Design review of an antibody Fv against a bacterial cyclophilin-like domain-containing protein

Target sequence: MKDIILHIGDRKIPAVLNDTVAAKDFETRLPFHTAGYDSGIDYCCTAKEGKSDPNERQAGWKNGDINLAGGWFALLYAGEEGSKAYEDLMIIGRLEDVNDLKGLPKAIEITVTAAD

Starting Fv: VH: QVQLVESGGGVVRPGRSLRLSCAASGFTFSSHFMNWVRQAPGKGLEWVAYITLEGLLKYYRDSVKGRFTISRDDSKNTLYLQMNSLRTEDTAVYYCARFRNKFSKNPDDDDDKDVWGLGTTVTVSS VL: DIVMTQSPLSLSVTPGEPASISCRSSQSLLYMKYLNLLDWYLQKPGHSPQLLIYLASNRYSGVPDRFSGSGSGTEYTLKISRVEAEDVGVYYCMQGYTNEPTFGQGTKLEIK

Computed backbone of the complex, before any changes:
Amino acid sequence: MKDIILHIGDRKIPAVLNDTVAAKDFETRLPFHTAGYDSGIDYCCTAKEGKSDPNERQAGWKNGDINLAGGWFALLYAGEEGSKAYEDLMIIGRLEDVNDLKGLPKAIEITVTAAD
Amino acid sequence: QVQLVESGGGVVRPGRSLRLSCAASGFTFSSHFMNWVRQAPGKGLEWVAYITLEGLLKYYRDSVKGRFTISRDDSKNTLYLQMNSLRTEDTAVYYCARFRNKFSKNPDDDDDKDVWGLGTTVTVSS
Amino acid sequence: DIVMTQSPLSLSVTPGEPASISCRSSQSLLYMKYLNLLDWYLQKPGHSPQLLIYLASNRYSGVPDRFSGSGSGTEYTLKISRVEAEDVGVYYCMQGYTNEPTFGQGTKLEIK
């Protein structure tokens, strides 16, 4: 597991990467830069997928999960109760506190760094 | 109210440079991603480049990568396109555009709606 | 890149008759099973493009109800139930799924 920081504006939002193949591959891409929009269930930002293990894909999420799949780096903050309908997620980590996303604007830029 | 105005187009020979400007008004420019879209004579729309907030990320279509540079000056509410090593196939009307928030269900909101300029013409000919 | 393919590239329509334009994407534009990130634009002669349909099926404000959009995934359709003279121009689909948006080739609509 690897501690990371999401830099969004002047906020520093702590998160943790899990031990999936995709998460370990993503760690090699830090610092990682992306941008995107609030969709109503996540901040949906663009990203290439990278290396992954198909056996680690899952259906559904918990709010706070970070998904890296389908060309998206997504900070999932809502919708977990119906999320089992979504079957090709690659959860690579989680926010320590999903409430750290509150008050962010509709459009955001993110820089992801390792926590020192 | 929300408005984009392009300038800087002209007639140049291949290999030369031009710099396009787009003046924005009526919205908080620094809160929006900005785009350039072009249209060659008699042809369709072709996305060229876009820039994110504070210019953290810049994206280009492959055919202009390395020759064109998108930039922004938020203190002047101005978007730029620096076009170097111009080719005849770069001949087009160039539009400055703020695309709507792709997830928004209220595209009439002045902060979420599509805004296009009227375009500025670039002609590259020998 | 996501390739957007429109059909037909040209239509000549008698006023009052329907028109239909299709748009196919090289990959799905369906975000999280609920949003199709596909918009339709109309560019009238001498004008900038204007938004017509957003998220595949929603009419933009001021767009007449004779315009409708449908489709999901890789296949999308714009229909005009009764074409009027003001509808002339070039219709484009645009994918918003990636950070490098792409347009279809355009469909020119003319009145017979």
């Amino acid at each position: 597991m690897k501690d990371i920081i999401l830099h969004i504006g002047d906020r520093k939002i702590p998160a943790v990467l899990n031990d999936t193949v995709a998460a370990k591959d993503f760690e090699t891409r830090l610092p990682f830069h992306t941008a995107g929009y609030d969709s109503g269930i996540d901040y949906c930002c663009t990203a290439k997928e990278g290396k992954s293990d198909p056996n680690e894909r899952q259906a559904g999420w918990k709010n706070g999960d970070i998904n890296l799949a389908g060309g998206w780096f997504a900070l999932l903050y809502a919708g977990e109760e119906g999320s089992k309908a979504y079957e090709d997620l690659m959860i690579i980590g989680r926010l320590e506190d999903v409430n750290d996303l509150k008050g962010l604007p509709k459009a955001i830029e993110i820089t992801v760094t390792a926590a020192d | 109210q929300v408005q984009l105005v392009e300038s800087g187009g002209g007639v140049v020979r291949p290999g030369r440079s031009l710099r396009l400007s787009c003046a924005a008004s009526g919205f908080t420019f620094s809160s929006h991603f900005m785009n350039w879209v072009r249209q060659a004579p008699g042809k369709g729309l072709e996305w060229v480049a876009y820039i994110t907030l504070e210019g953290l990320l810049k994206y280009y279509r492959d055919s202009v990568k390395g020759r064109f540079t998108i930039s922004r000056d938020d203190s002047k509410n101005t978007l730029y396109l620096q076009m170097n090593s111009l080719r005849t196939e770069d001949t087009a009307v160039y539009y400055c555009a703020r695309f709507r928030n792709k997830f928004s269900k209220n595209p009439d909101d002045d902060d979420d709606k599509d805004v296009w300029g009227l375009g500025t013409t670039v002609t590259v000919s020998s | 890149d996501i390739v957007m393919t429109q059909s037909p590239l040209s239509l000549s329509v008698t006023p009052g008759e329907p028109a239909s334009i299709s748009c196919r994407s090289s990959q799905s534009l369906l975000y999280m099973k609920y949003l199709n990130l596909l918009d339709w634009y109309l560019q009238k002669p001498g004008h900038s493009p204007q938004l017509l349909i957003y998220l595949a099926s929603n009419r933009y404000s001021g767009v007449p109800d004779r315009f409708s959009g449908s489709g999901s995934g890789t296949e999308y359709t714009l229909k005009i139930s009764r074409v009027e003279a003001e509808d002339v121009g070039v219709y484009y689909c645009m994918q918003g799924y990636t950070n490098e948006p792409t347009f279809g080739q355009g469909t020119k609509l003319e009145i017979k």

The site on this cyclophilin-like protein spanned several strands and adjoining loops. The heavy chain (HC) covered target His33 to Ser39 and Lys106 to Glu109, while the light chain (LC) lay over Asp42, Trp72 and Tyr86. Binder residues carry an HC or LC prefix, all others belong to the target, and numbering is sequential along each chain. Binding was never measured; every structure and outcome here came from a prediction.

1. HC F33H, in CDR-H1, was predicted to be advantageous and became the running best. The phenylalanine had rested against Ala35, Gly36, Tyr37 and Ala107. Histidine kept the Tyr37 contact and added a hydrogen bond to the Gly36 backbone, while HC Glu54 gained bonds to Gly9 and Glu109. A compact polar ring probably suited this strand because it could pair with exposed backbone groups, which a phenyl ring cannot do.

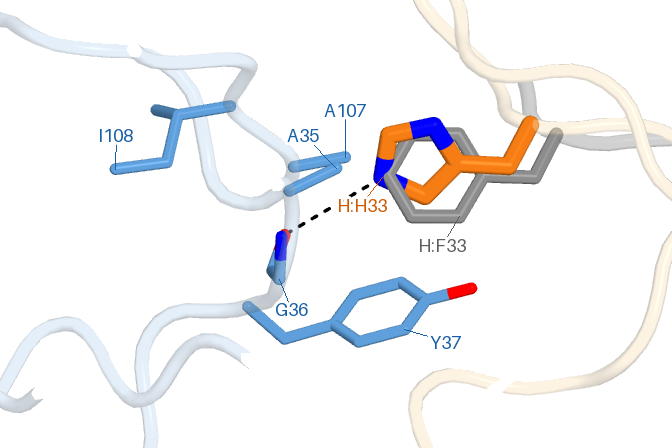
HC F33H beside target Gly36, Tyr37 and Ile108, with the old side chain gray, the new one orange and target residues blue. Here and below, any dashes link polar atoms that lie close in one sampled model; a bond that most other predictions lack is treated as absent in the text.

2. HC R100L with LC M32W scored below the running best. HC Arg100 had only grazed Tyr37, and leucine made no lasting contact. The LC tryptophan kept Tyr86, exchanged Trp61 for Leu76 and Leu89, and hydrogen-bonded to Asp42. However, the HC lost its bonds to the Gly36 and Asp38 backbones, which may have outweighed those gains. Neither mutation could be blamed alone.

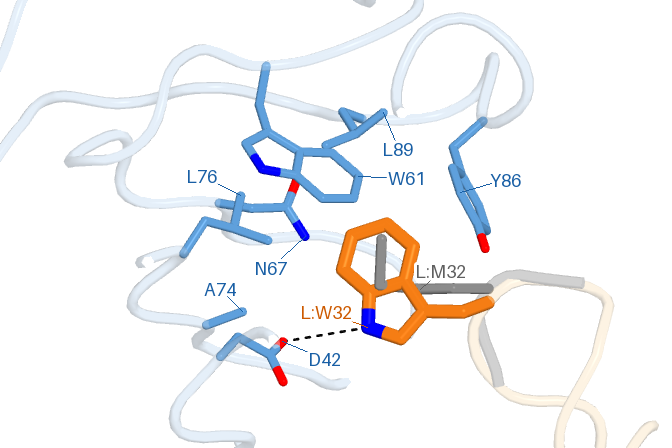
LC M32W among target Asp42, Trp61, Leu76, Tyr86 and Leu89.

3. The calculation favored HC L56R, in CDR-H2, and it was carried forward. Leucine had lain against Glu109 and shared a backbone hydrogen bond with it; arginine lay against target His33 instead. A positive charge may also have been welcome near the closely spaced acids Glu109 and HC Glu54, although no salt bridge appeared.

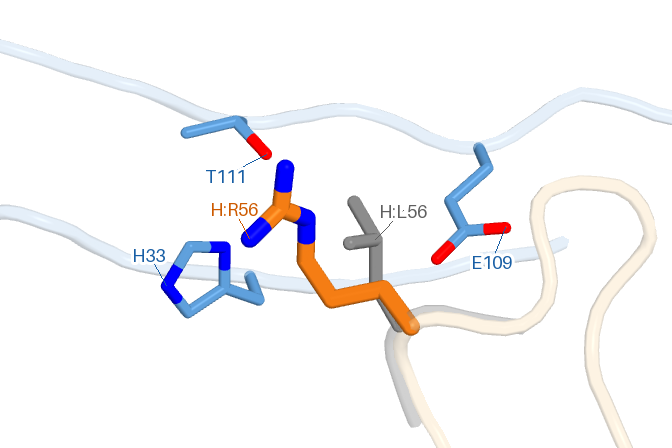
HC L56R near target His33, Glu109 and Thr111.

4. HC T52Y with LC Y97W was predicted to be severely damaging. The HC tyrosine added contact with Thr34 but gave up the threonine's hydrogen bond to Glu109. In CDR-L3, tryptophan still touched Trp72 but lost the bonds to that residue and the Gly70 backbone. HC His33 also lost its bonds to Gly36 and Ile108. Added bulk seemed a poor substitute for well-placed polar groups.

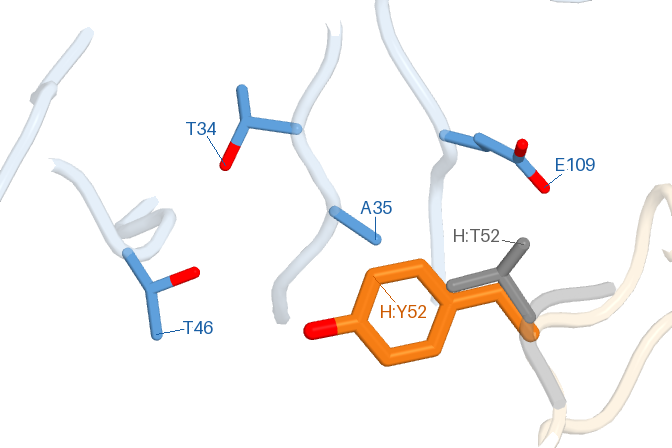
HC T52Y beside target Thr34, Ala35 and Glu109.

5. HC H33Y with HC L57H scored far below the running best. HC His33 had bridged the Gly36 and Ile108 backbones, and HC Leu57 had covered target His33 and Thr34. The variant could not be placed reliably on the target, so no new contacts were available to explain the drop.

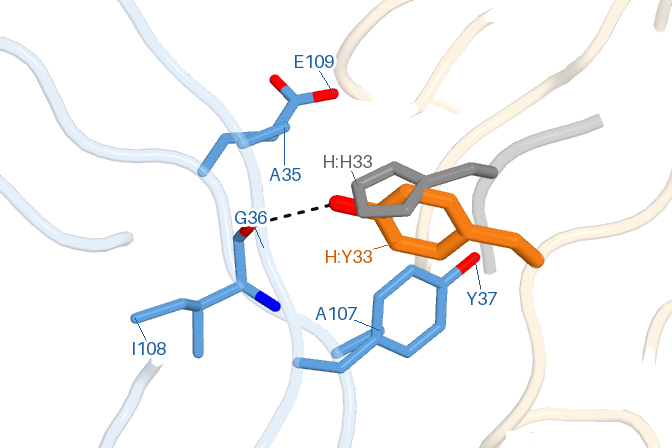
HC H33Y with target Gly36, Tyr37, Ala107 and Ile108.

6. HC L53M with HC N101L was disfavored. Methionine retained Ala107 and Ile108 but no longer met Glu109. In CDR-H3, leucine touched Tyr37 and Lys106, but the asparagine's hydrogen bond to the Asp38 backbone was gone. The bond from HC His33 to Gly36 and the salt bridge from HC Asp109 to Lys106 also disappeared, suggesting that the pair weakened a connected polar network.

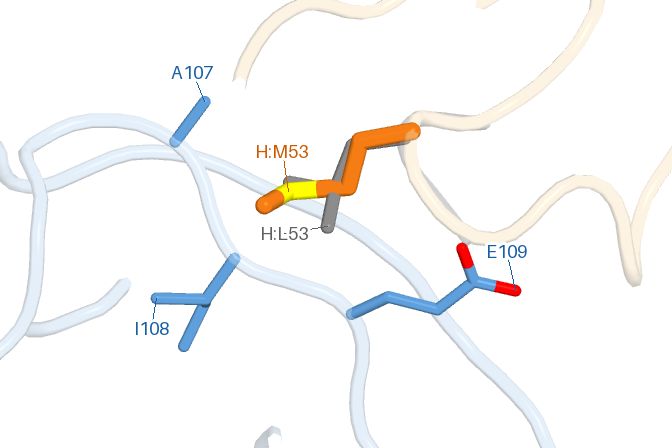
HC L53M against target Ala107, Ile108 and Glu109.

7. On its own, HC H33Y was strongly disfavored. Tyrosine preserved both backbone hydrogen bonds and the Tyr37 contact, and also reached Ala35 and Ala107. Meanwhile, HC Thr52 lost Ala35, and HC Leu53 lost Ala107 and Ile108. The larger ring probably crowded CDR-H2 out of position, and this mutation could have sufficed for the drop in variant 5.

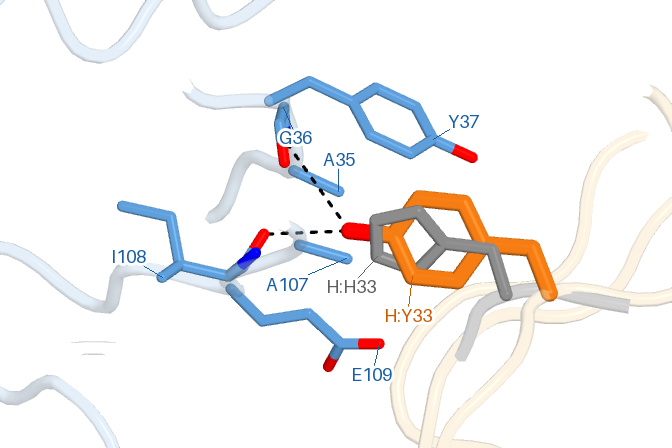
HC H33Y among target Ala35, Gly36, Tyr37, Ala107 and Ile108.

8. HC E54K with HC F103E was predicted to be highly damaging. HC Glu54 had bonded to Gly9 and Glu109, despite sharing the latter's charge, and HC Phe103 had nestled among Tyr37, Ser39, Cys44 and Trp72. Putting a carboxylate in that largely nonpolar patch was plausibly costly, but with no dependable model of the complex, the cause remained uncertain.

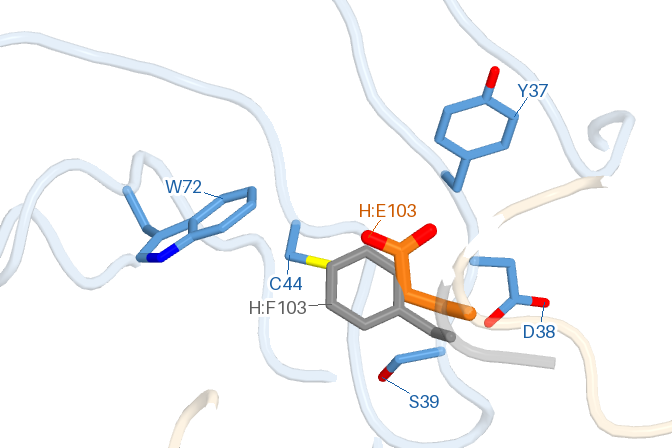
HC F103E with target Tyr37, Ser39, Cys44 and Trp72.

9. The variant combining HC R100T and HC N101D scored far below the running best. Threonine lost the arginine's faint contact with Tyr37. Aspartate formed a salt bridge with Lys106 in place of the asparagine's contacts with Tyr37 and Asp38, and HC His33 lost both backbone bonds. The new charge pair apparently could not make up for the looser hold on the strands.

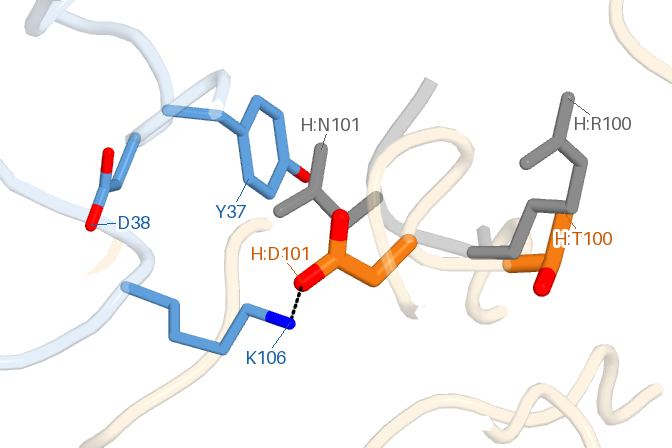
HC N101D and HC R100T near target Tyr37, Asp38 and Lys106.

10. The calculation strongly disfavored HC R56N with HC R100M. One arginine had rested on target His33, while the other had only brushed Tyr37. No trustworthy binding arrangement emerged, leaving the result unexplained by contacts. Like variants 2 and 9, this one replaced HC Arg100, hinting that it supported the aspartate-rich CDR-H3, though each carried a second mutation.

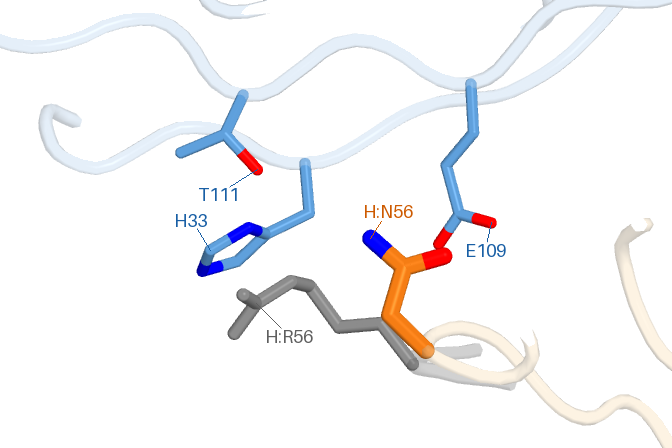
HC R56N, laid onto the earlier design's pose, near target His33, Glu109 and Thr111.

11. HC F103I with LC K33Y was predicted to be very damaging. Isoleucine kept Tyr37, Ser39 and Cys44 and added Asp38, but did not reach Trp72. In CDR-L1, tyrosine replaced a salt bridge to Glu87 with simple packing. Losing either the aromatic link to Trp72 or the charge pair could have contributed.

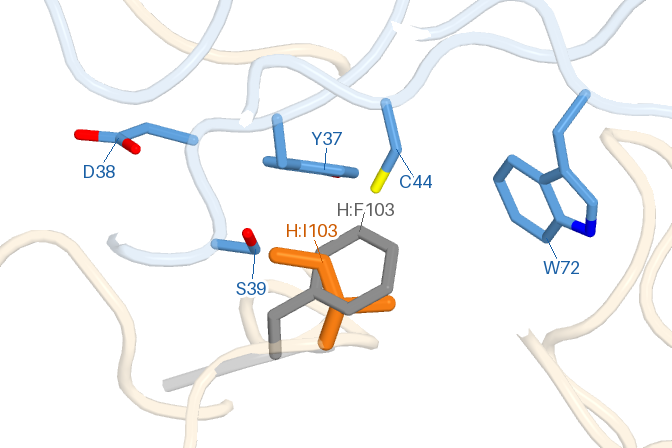
HC F103I with target Tyr37, Asp38, Ser39, Cys44 and Trp72.

12. HC N101L with HC D112Y scored below the running best. Leucine again gave up the Asp38 backbone bond, this time touching Tyr37, Lys106 and Ala107. Tyrosine found no stable partner where HC Asp112 had paired with Lys106, although HC Asp111 took up a bridge to that lysine. HC His33 and HC Glu54 also lost bonds to the target backbone, a likely part of the cost.

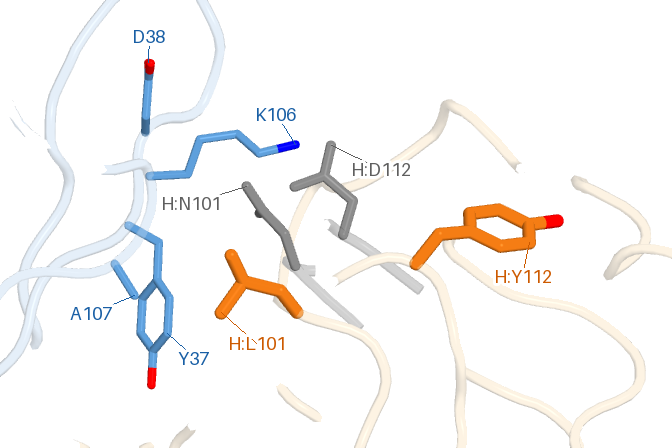
HC N101L and HC D112Y near target Tyr37, Asp38, Lys106 and Ala107.

13. The reversion HC H33F, together with HC E54R, was strongly disfavored. Phenylalanine recovered its original packing but could not bond to Gly36 or Ile108, consistent with variant 1. Arginine removed the like-charge pairing with Glu109, yet held no steady contact of its own. Any electrostatic relief appeared smaller than the cost of the hydrogen bonds lost at both positions.

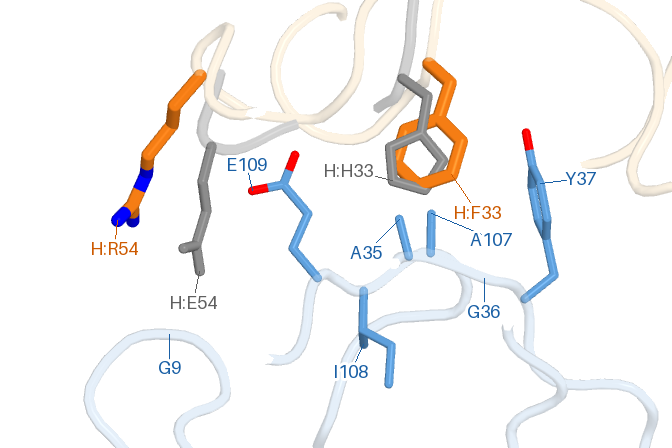
HC H33F and HC E54R with target Gly9, Gly36, Tyr37, Ile108 and Glu109.

14. LC Y31R with LC Y97R scored above the running best, and both mutations were kept. LC Arg31 turned a hydrogen bond with Asp42 into a salt bridge while staying against Cys44 and Trp72. LC Arg97 lost the hydrogen bond to Trp72 but still lay on it and bonded to the Gly70 backbone. Arginine plausibly suited a patch with an acid beside an aromatic ring, though the two contributions were not separated.

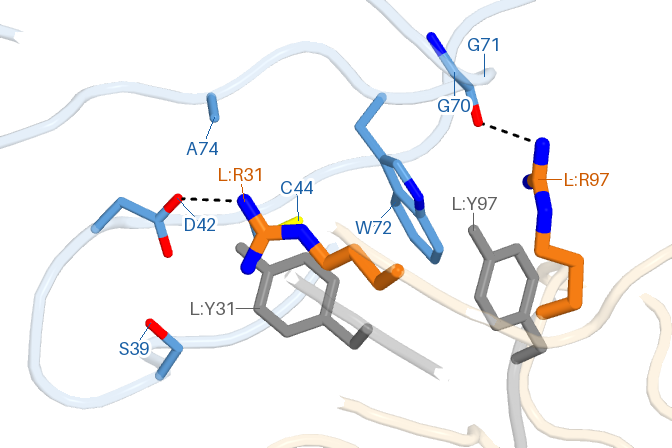
LC Y31R and LC Y97R around target Asp42, Cys44, Gly70 and Trp72.

15. HC T52S with LC K33W was predicted to be advantageous and became the running best. Serine kept the Glu109 hydrogen bond while shedding the threonine's packing, and HC Leu57 picked up Ala35. Tryptophan traded the Glu87 salt bridge for contact with Tyr86. Either mutation could have driven the gain, but the bridge appeared dispensable, which cast more suspicion on HC F103I in variant 11.

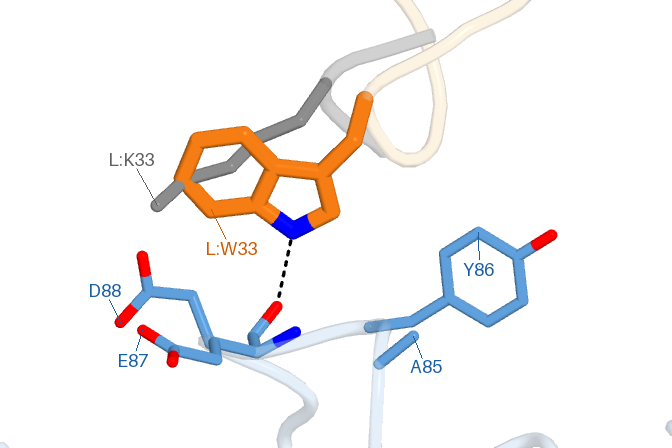
LC K33W beside target Ala85, Tyr86, Glu87 and Asp88.

16. The calculation disfavored HC L57M with LC R97L. Methionine stayed on target His33 and Thr34 but lost Ala35. The LC leucine still met Trp72, but its side chain had no donor for the Gly70 backbone. That bond had also vanished in variant 4, suggesting that covering Trp72 was only part of this position's role.

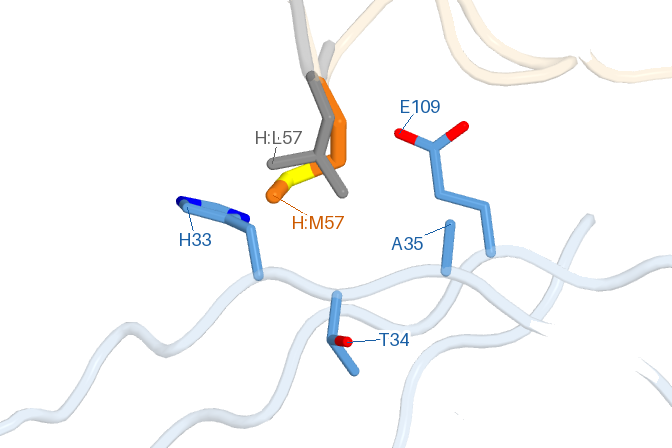
HC L57M near target His33, Thr34 and Ala35.

17. HC S31R with HC L57N scored below the running best. HC Arg31, like the serine, only skimmed Ala107. Asparagine lost Ala35 but kept target His33 and Thr34, adding hydrogen bonds to Glu109 and the Thr34 backbone. The contacts did not readily explain the decline; stripping water from an amide may have cost more than the new bonds returned.

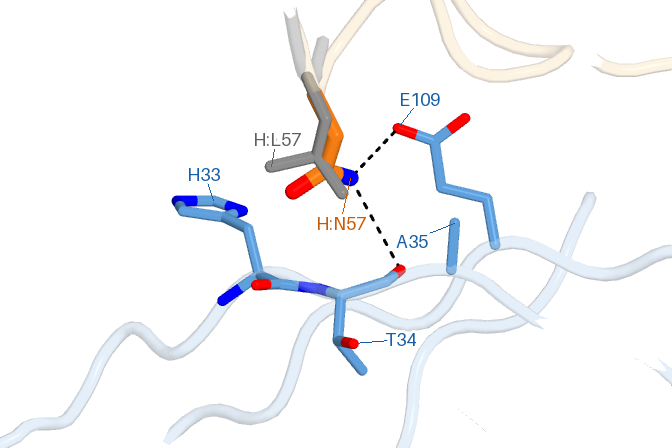
HC L57N with target His33, Thr34, Ala35 and Glu109.

Variant 15 was the best overall, scoring far above the starting design with a confidently modelled interface. It carried HC F33H, T52S and L56R, and LC Y31R, K33W and Y97R.

Final Fv: VH: QVQLVESGGGVVRPGRSLRLSCAASGFTFSSHHMNWVRQAPGKGLEWVAYISLEGRLKYYRDSVKGRFTISRDDSKNTLYLQMNSLRTEDTAVYYCARFRNKFSKNPDDDDDKDVWGLGTTVTVSS VL: DIVMTQSPLSLSVTPGEPASISCRSSQSLLRMWYLNLLDWYLQKPGHSPQLLIYLASNRYSGVPDRFSGSGSGTEYTLKISRVEAEDVGVYYCMQGRTNEPTFGQGTKLEIK

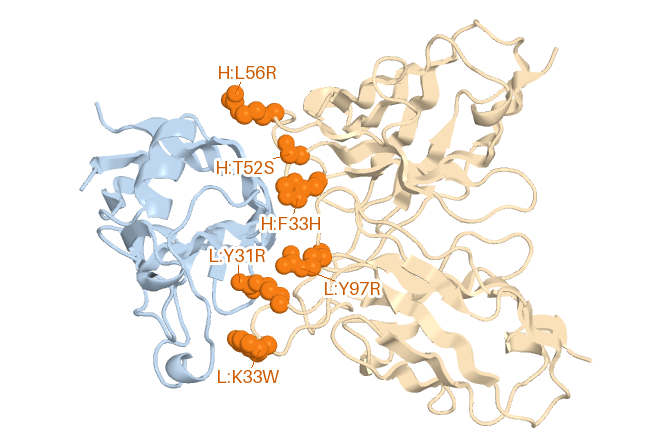
The final complex, with the target pale blue, the binder pale orange and the side chains that differ from the start as orange spheres.

For this target, the predictions favored compact polar residues along the strands: HC His33 bridging the Gly36 and Ile108 backbones, HC Asn101 at Asp38, and a small hydroxyl such as HC Ser52 at Glu109. Around these they favored nonpolar packing from HC Leu53 and HC Leu57, an aromatic HC Phe103 spanning Tyr37 and Trp72, HC Arg56 against target His33, HC Glu54 reaching Gly9, and CDR-H3 aspartates facing Lys106. On the other side, the preferred design placed LC Arg31 at Asp42, the donor LC Arg97 at Gly70, and the hydrophobic LC Met32 and LC Trp33 on Tyr86.

Disfavored variants put larger rings at HC positions 33 or 52, gave up hydrogen bonds to the target backbone, or replaced HC Leu57, HC Arg100 or HC Phe103. Only the preferences at HC positions 33 and 56 were isolated by single mutations, so the rest were less certain. In these predictions, extra packing or a new salt bridge did not pay when the backbone hydrogen bonds were disturbed.